# A nanobody against a bacterial GTP pyrophosphokinase

The surface this nanobody covers is made of one face of a helix, the strands beside it and nearby loops, with nonpolar side chains in the middle and charged ones at the rim. It belongs to a GTP pyrophosphokinase from Eubacteriales, and the sequence used may be a single domain of that enzyme.

Target sequence: MEVSWSSAGKGKFEAEIQIKAIDRRGIVNEITHIVAMDKLSLNGINARKGKDSIVSINLLVEVNDTEELKILMKKLKAIPGVESIYRMTN

Starting nanobody: EVKLVESGGGLVQPGGSLRLSCAASGSTSNLLFIGWYRQTPGKQRDLVADIDILGYTEYGDSVKGRFTISRDNTKNTVYLQMNSLKPEDTAVYYCYGFSINSADYWGQGTQVTVSS

Predicted starting complex, target first:
Amino acid sequence: MEVSWSSAGKGKFEAEIQIKAIDRRGIVNEITHIVAMDKLSLNGINARKGKDSIVSINLLVEVNDTEELKILMKKLKAIPGVESIYRMTN
Amino acid sequence: EVKLVESGGGLVQPGGSLRLSCAASGSTSNLLFIGWYRQTPGKQRDLVADIDILGYTEYGDSVKGRFTISRDNTKNTVYLQMNSLKPEDTAVYYCYGFSINSADYWGQGTQVTVSS
């Protein structure tokens, strides 16, 4: 017989997502606010200015499952000025 | 872990200038913003200036137009150029960093004294 139980906080995995957004005042704060509102931990953030006033922002987030990640990505995509968001793969 | 080390404080006459430096080391990529607070005896620490990872700045009302924060990303160093100094600017100036996980980092402080 299989023994299973849900694990809270211990089954988390790290995902990296990349956000392409308009380089504007407040964009970083809006992104990190949403992560905090979802009660997710950020393990890292990196921002790099690109061409045409676009910034590339990479987030390392801890999530419990892929549904939690999808919900986060939807919320981040809705921020005014976010043009694209992708989960980075190896 | 982030370490912040200030330098550049000292004694200056009213109307003079100083430049403070804050060297950051360790996990500096995790800082959302870095900047400066100041404290006079018996008062709370007040925001002087900060700069975020994209370069957007904020200033305390009493220093706008006189102080300029800047960052050299290649050296992990933040500068505070203080011009037109007044006796009211006399304080201990602390470098301050705020991380993505809500951790606060403070430097040791550097004394700035503006008097004739």

Residues are numbered sequentially along each chain, without an antibody numbering scheme. All structures and binding changes here come from a computer's evaluation of predicted interfaces, and none is measured.

At the start, binder L32, I53, L54 and I100 lie against the target's helix and strands, while binder Y56, T57 and E58 meet the target loop D23–R25. Each variant makes one replacement in the running best, initially the starting design, and is compared with it.

## The CDR3 edge and CDR2

What happens when N101F puts an aromatic ring in CDR3?

Result: The variant ranks worse. Binder N101 only grazes target L42, and with phenylalanine there the complex has no reliable predicted pose. The ring may be too bulky for this edge, but there are no new contacts to check that against.

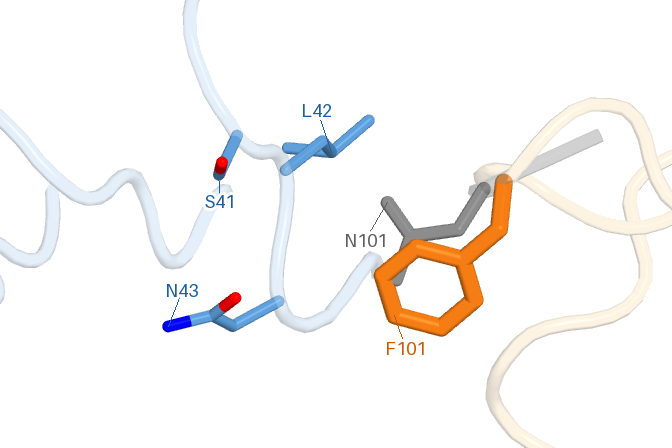
N101F near target S41, L42 and N43, with the old side chain in gray, the new one in orange and target residues in blue. These views use one predicted model apiece and draw its polar contacts as dashes; the text goes by what most predictions agree on, which may be fewer bonds.

Does the methyl group removed by T57S matter in CDR2?

Result: The score is essentially unchanged, and T57 stays. Both residues hydrogen bond to target R25 through their own backbone, which probably explains why the side chain can be trimmed.

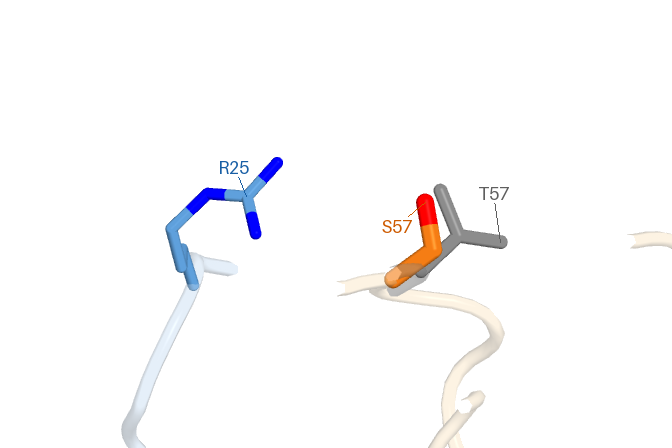
T57S beside target R25.

How does L54I, an exchange of isomers, fare?

Result: Predicted binding is weaker. Binder L54 rests on target V28 and V55 and makes a backbone hydrogen bond to K49, whereas the isoleucine variant cannot be placed with confidence. Isoleucine branches closer to the backbone, which may disturb that fit.

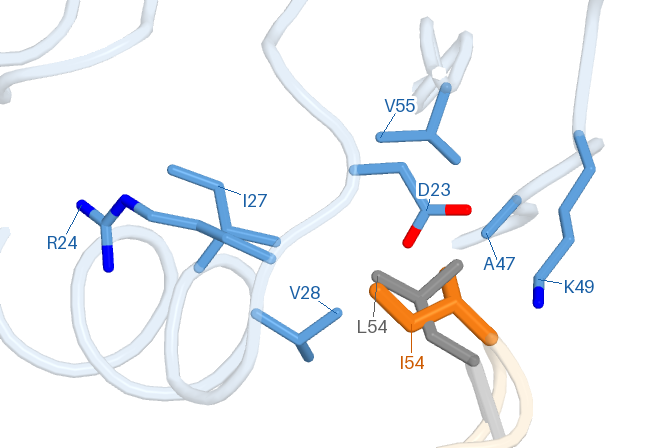
L54I with target residues including V28, K49 and V55.

## CDR1 and the helix

What does the larger side chain of S29F do?

Result: The prediction is about level, and serine is retained. Binder S29 only brushes target I45, and phenylalanine finds no lasting contact, so its extra nonpolar surface apparently goes unused.

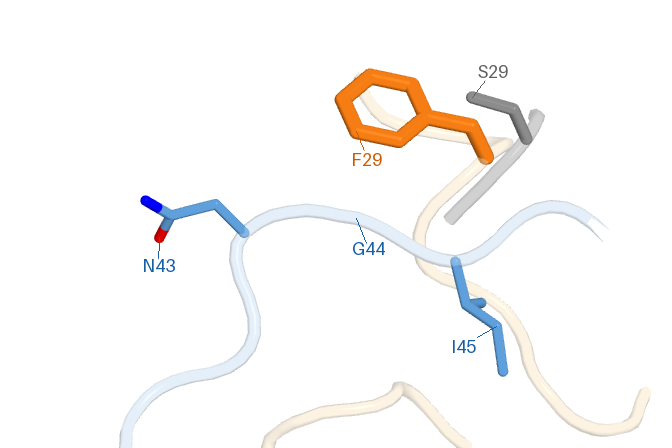
S29F near target N43, G44 and I45.

How does the interface respond to L32Y?

Result: This variant is inferior by the score. Binder L32 spans target T32 and I45, while tyrosine keeps T32 and trades I45 for V28. Binder I100 also leaves target N43, G44 and I45 and picks up T32 and A36. The larger ring seems to draw the packing from the strand toward the helix.

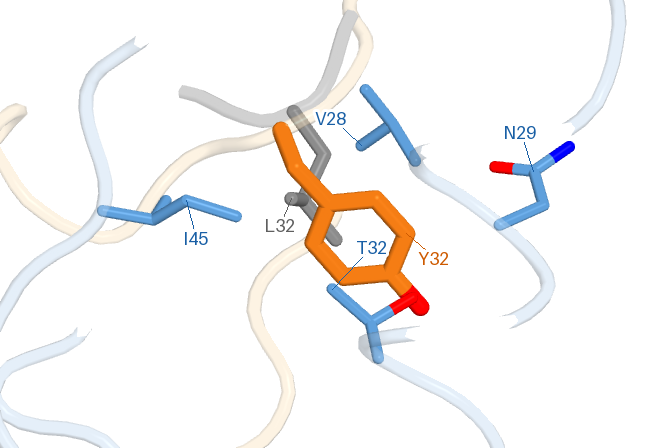
L32Y among target V28, N29, T32 and I45.

What follows when F33S swaps a ring for a small polar group?

Result: The variant comes out ahead in the prediction and becomes the running best. Neither residue touches the target consistently, and binder I100 even loses its contact with target G44. The contacts do not explain the gain, though an effect on the binder's own loop shape is possible.

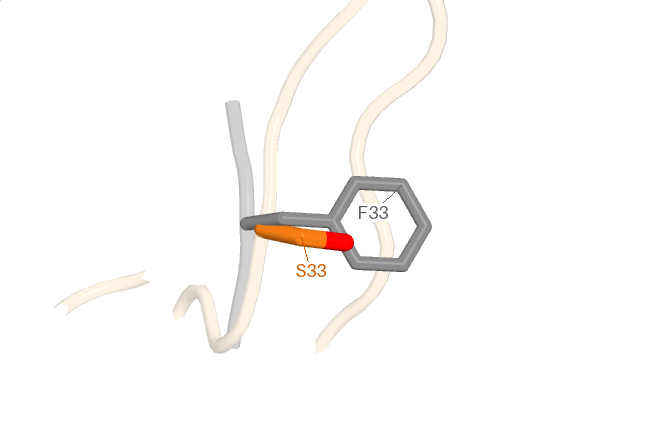
F33S, with no target residue close enough to be drawn.

## CDR3 along the strand

With F33S carried forward, what is the effect of N101G?

Result: The predicted effect is negative. In the running best, binder N101 lies against target S41 and L42 and hydrogen bonds to the L42 backbone. Glycine has no side chain to do this and keeps only a glancing contact with L42.

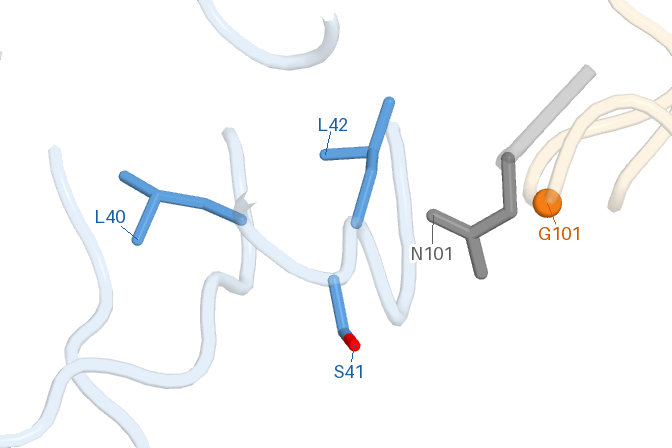
N101G beside target L40, S41 and L42.

And what about S102G, one position along?

Result: It ranks worse than the running best. Neither serine nor glycine has a persistent target contact, although binder I100 regains target G44. The contacts leave the loss unexplained; glycine might make CDR3 too flexible.

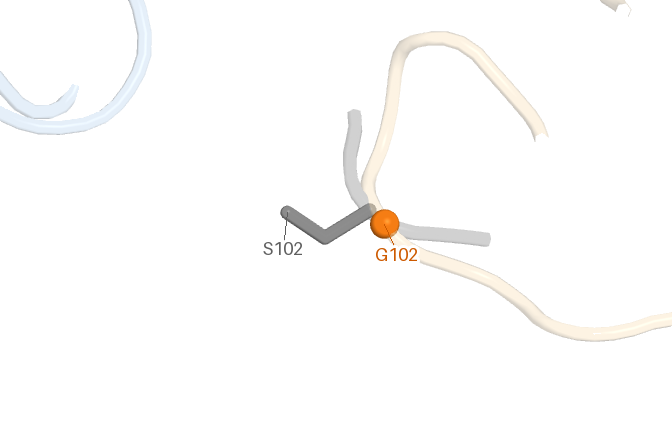
S102G, with no target residue within drawing range.

What does N101T, one polar residue for another, bring?

Result: The variant falls behind in the prediction. Threonine keeps neither the packing on target S41 and L42 nor the hydrogen bond, even as binder I100 picks up target G44. Since phenylalanine and glycine also lose here, asparagine's particular size and amide group appear to suit this edge.

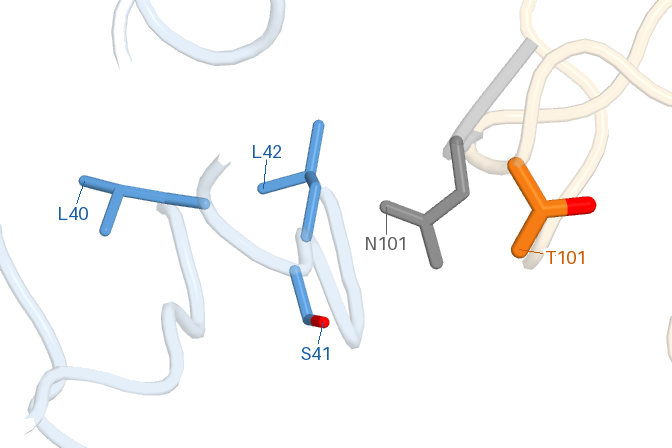
N101T next to target L40, S41 and L42.

## The charged loop and the helix rim

How does Y56E fare beside the target's charged loop?

Result: Predicted binding is much weaker. Binder Y56 lies across target D23, R24 and R25, hydrogen bonding to D23 and to the backbone of D23 and R24. Glutamate yields no dependable pose. Although arginines are nearby, it lacks the ring's broad surface and may also be repelled by D23.

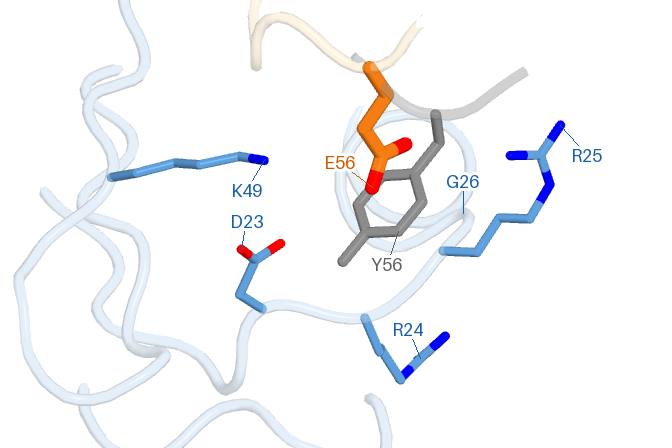
Y56E at the target loop containing D23, R24 and R25.

What comes of introducing a positive charge into CDR3 with F98R?

Result: The variant is superior by the score, so R98 joins S33 in the running best. Binder F98 has no stable contact with the target, but arginine hydrogen bonds to target N29 on the helix. Its length and hydrogen bond donors plausibly let it use a polar partner that phenylalanine cannot.

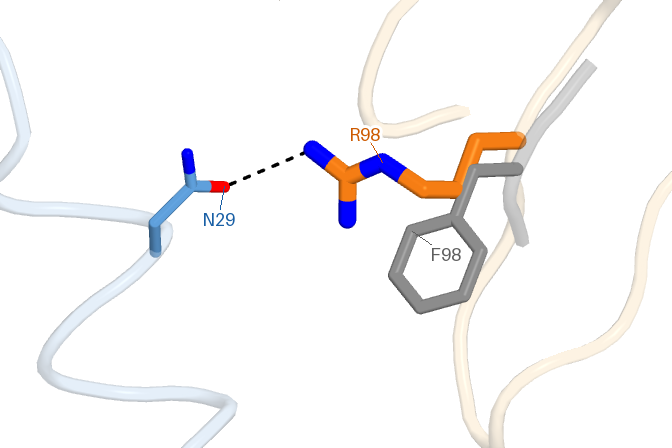
F98R beside target N29.

## The nonpolar centre

How much does the one carbon removed by I100V matter?

Result: The variant ranks far worse. Binder I100 contacts target L42 and I45, while valine keeps L42 but touches T32 in place of I45. Binder N101 loses its packing on L42 as well. New contacts from binder I53 to target I45 and binder L54 to target A47 do not compensate, suggesting that isoleucine's reach matters.

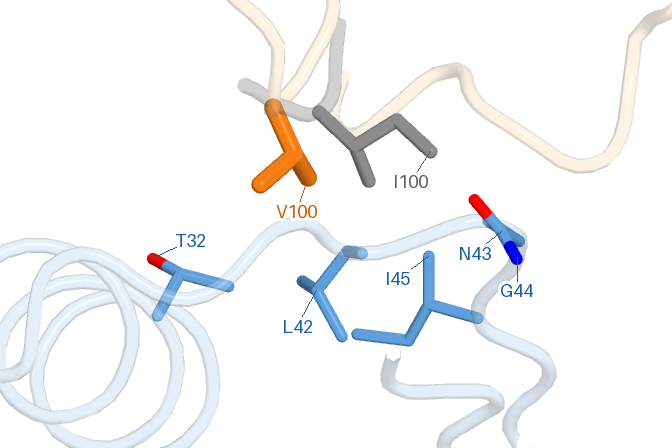
I100V with target residues including T32, L42 and I45.

What does L32F, a ring without a hydroxyl, do?

Result: The predicted effect is negative. Phenylalanine keeps leucine's contacts with target T32 and I45 and adds V28. Binder S29 gains hydrogen bonds to the backbone of target N43 and I45, and binder D52 reaches target V28. However, binder R98 loses its bond to target N29, and binder I100 loses target I45. Both aromatic replacements here cost I100 that contact, so a ring may crowd the site despite touching more of it.

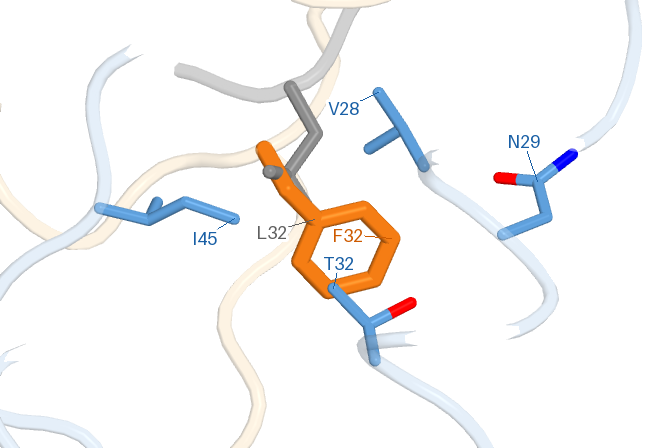
L32F among target V28, N29, T32 and I45.

What happens with I53E in CDR2?

Result: It comes out far behind in the prediction. Binder I53 sits on target V28 and A47, and with glutamate no convincing pose emerges. A likely reason is that these nonpolar residues offer nothing to offset the cost of burying a charge.

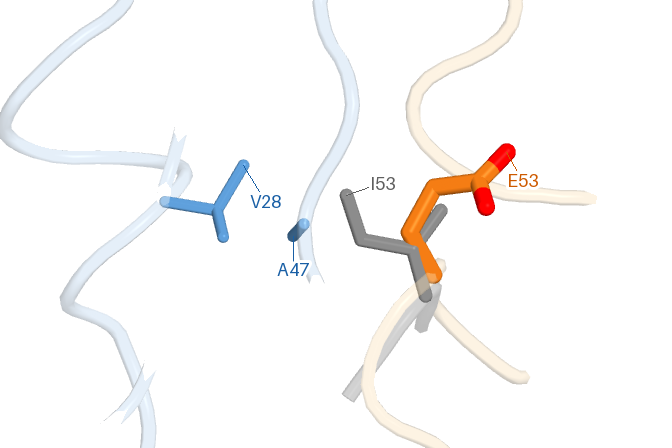
I53E facing target V28 and A47.

## Hydrogen bonds to the target backbone

How does the longer, charged side chain of N30R behave in CDR1?

Result: The variant is far inferior by the score. Binder N30 hydrogen bonds to the backbone of target I45, whereas arginine merely skims target L42 and N43. Binder N101 also loses its bond and packing at L42, while binder I100 gains target N43 and G44. Arginine seems too long to replace the short amide along this strand.

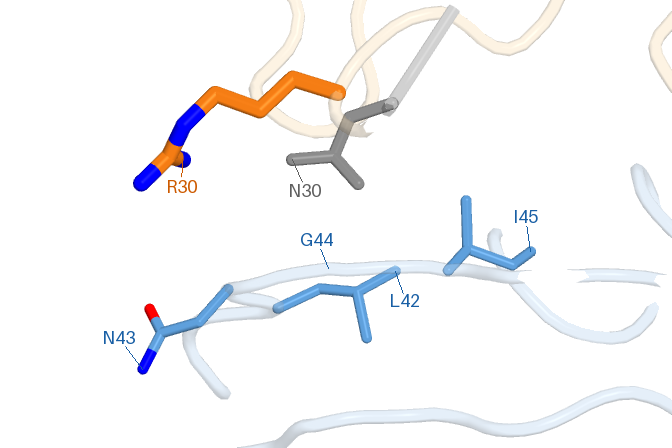
N30R alongside target L42, N43, G44 and I45.

What is the outcome of Y56N, with a neutral amide in place of the ring?

Result: Predicted binding is much weaker. Asparagine still hydrogen bonds to target D23 and the R24 backbone, but loses tyrosine's bond to the D23 backbone and all its packing on the loop. Binder I53 and L54 gain strand contacts, while binder I100 and N101 lose packing on target I45 and L42, respectively. Taken with Y56E, this suggests that a polar group cannot stand in for the whole tyrosine.

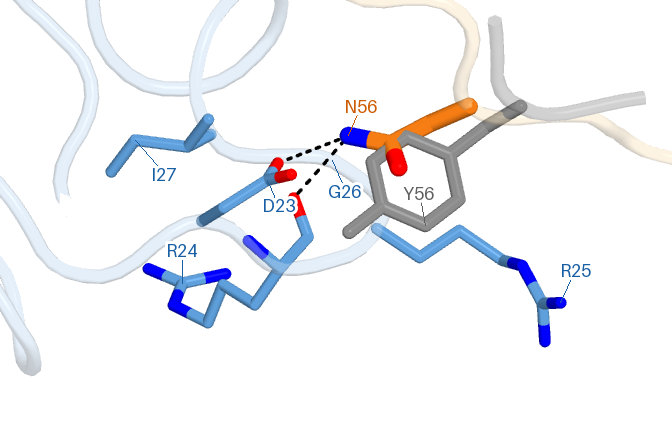
Y56N at the target loop containing D23, R24 and R25.

## CDR2 between helix and strand

What does the unbranched side chain of I53M do?

Result: The variant ranks better and becomes the running best. Methionine keeps isoleucine's contacts with target V28 and A47 and adds I45, which I53 touches in the starting design but not in the design it is compared with here. A longer, flexible chain that remains nonpolar probably covers this patch more fully.

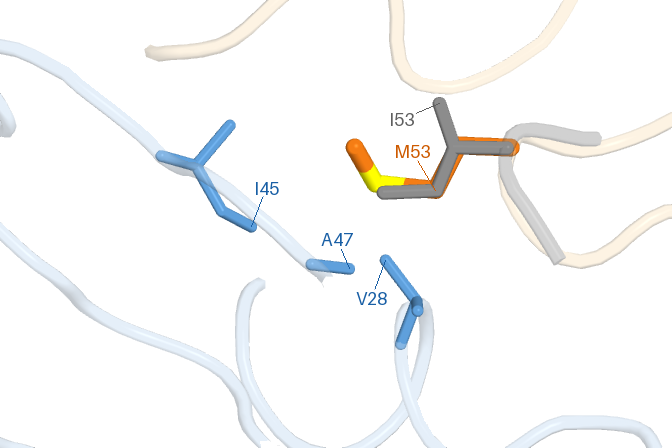
I53M against target V28, I45 and A47.

## What this target asks of a binder

The best design overall carries F33S, F98R and I53M. It ranks far better than the start, and its interface is predicted with confidence.

Final nanobody: EVKLVESGGGLVQPGGSLRLSCAASGSTSNLLSIGWYRQTPGKQRDLVADIDMLGYTEYGDSVKGRFTISRDNTKNTVYLQMNSLKPEDTAVYYCYGRSINSADYWGQGTQVTVSS

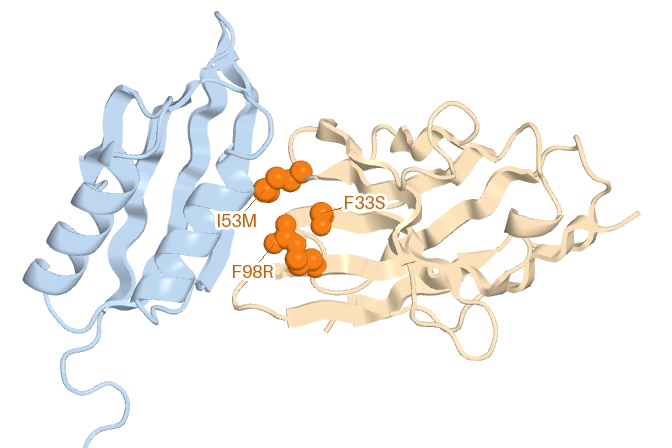
The whole final complex, with the target in pale blue, the binder in pale orange and the side chains that differ from the start as orange spheres.

The predictions favor nonpolar, nonaromatic side chains of the right shape over target V28, T32, L42, I45, A47 and V55. In the binder, these are leucine at 32 and 54, methionine at 53 and isoleucine at 100.

Around that centre, they favor binder Y56 for both packing and hydrogen bonding at the charged loop, asparagines at 30 and 101 to bond to the target backbone, and R98 to reach target N29. Binder position 57 works through its backbone and accepts threonine or serine. Serine is preferred to phenylalanine at binder 33 and to glycine at 102, for reasons the contacts do not reveal.

The predictions argue against rings at binder 32 or 101, glutamate at 53, arginine at 30, and smaller polar substitutes for Y56. Even conservative replacements such as L54I and I100V lower predicted binding, so a side chain's shape deserves as much attention here as its chemical class.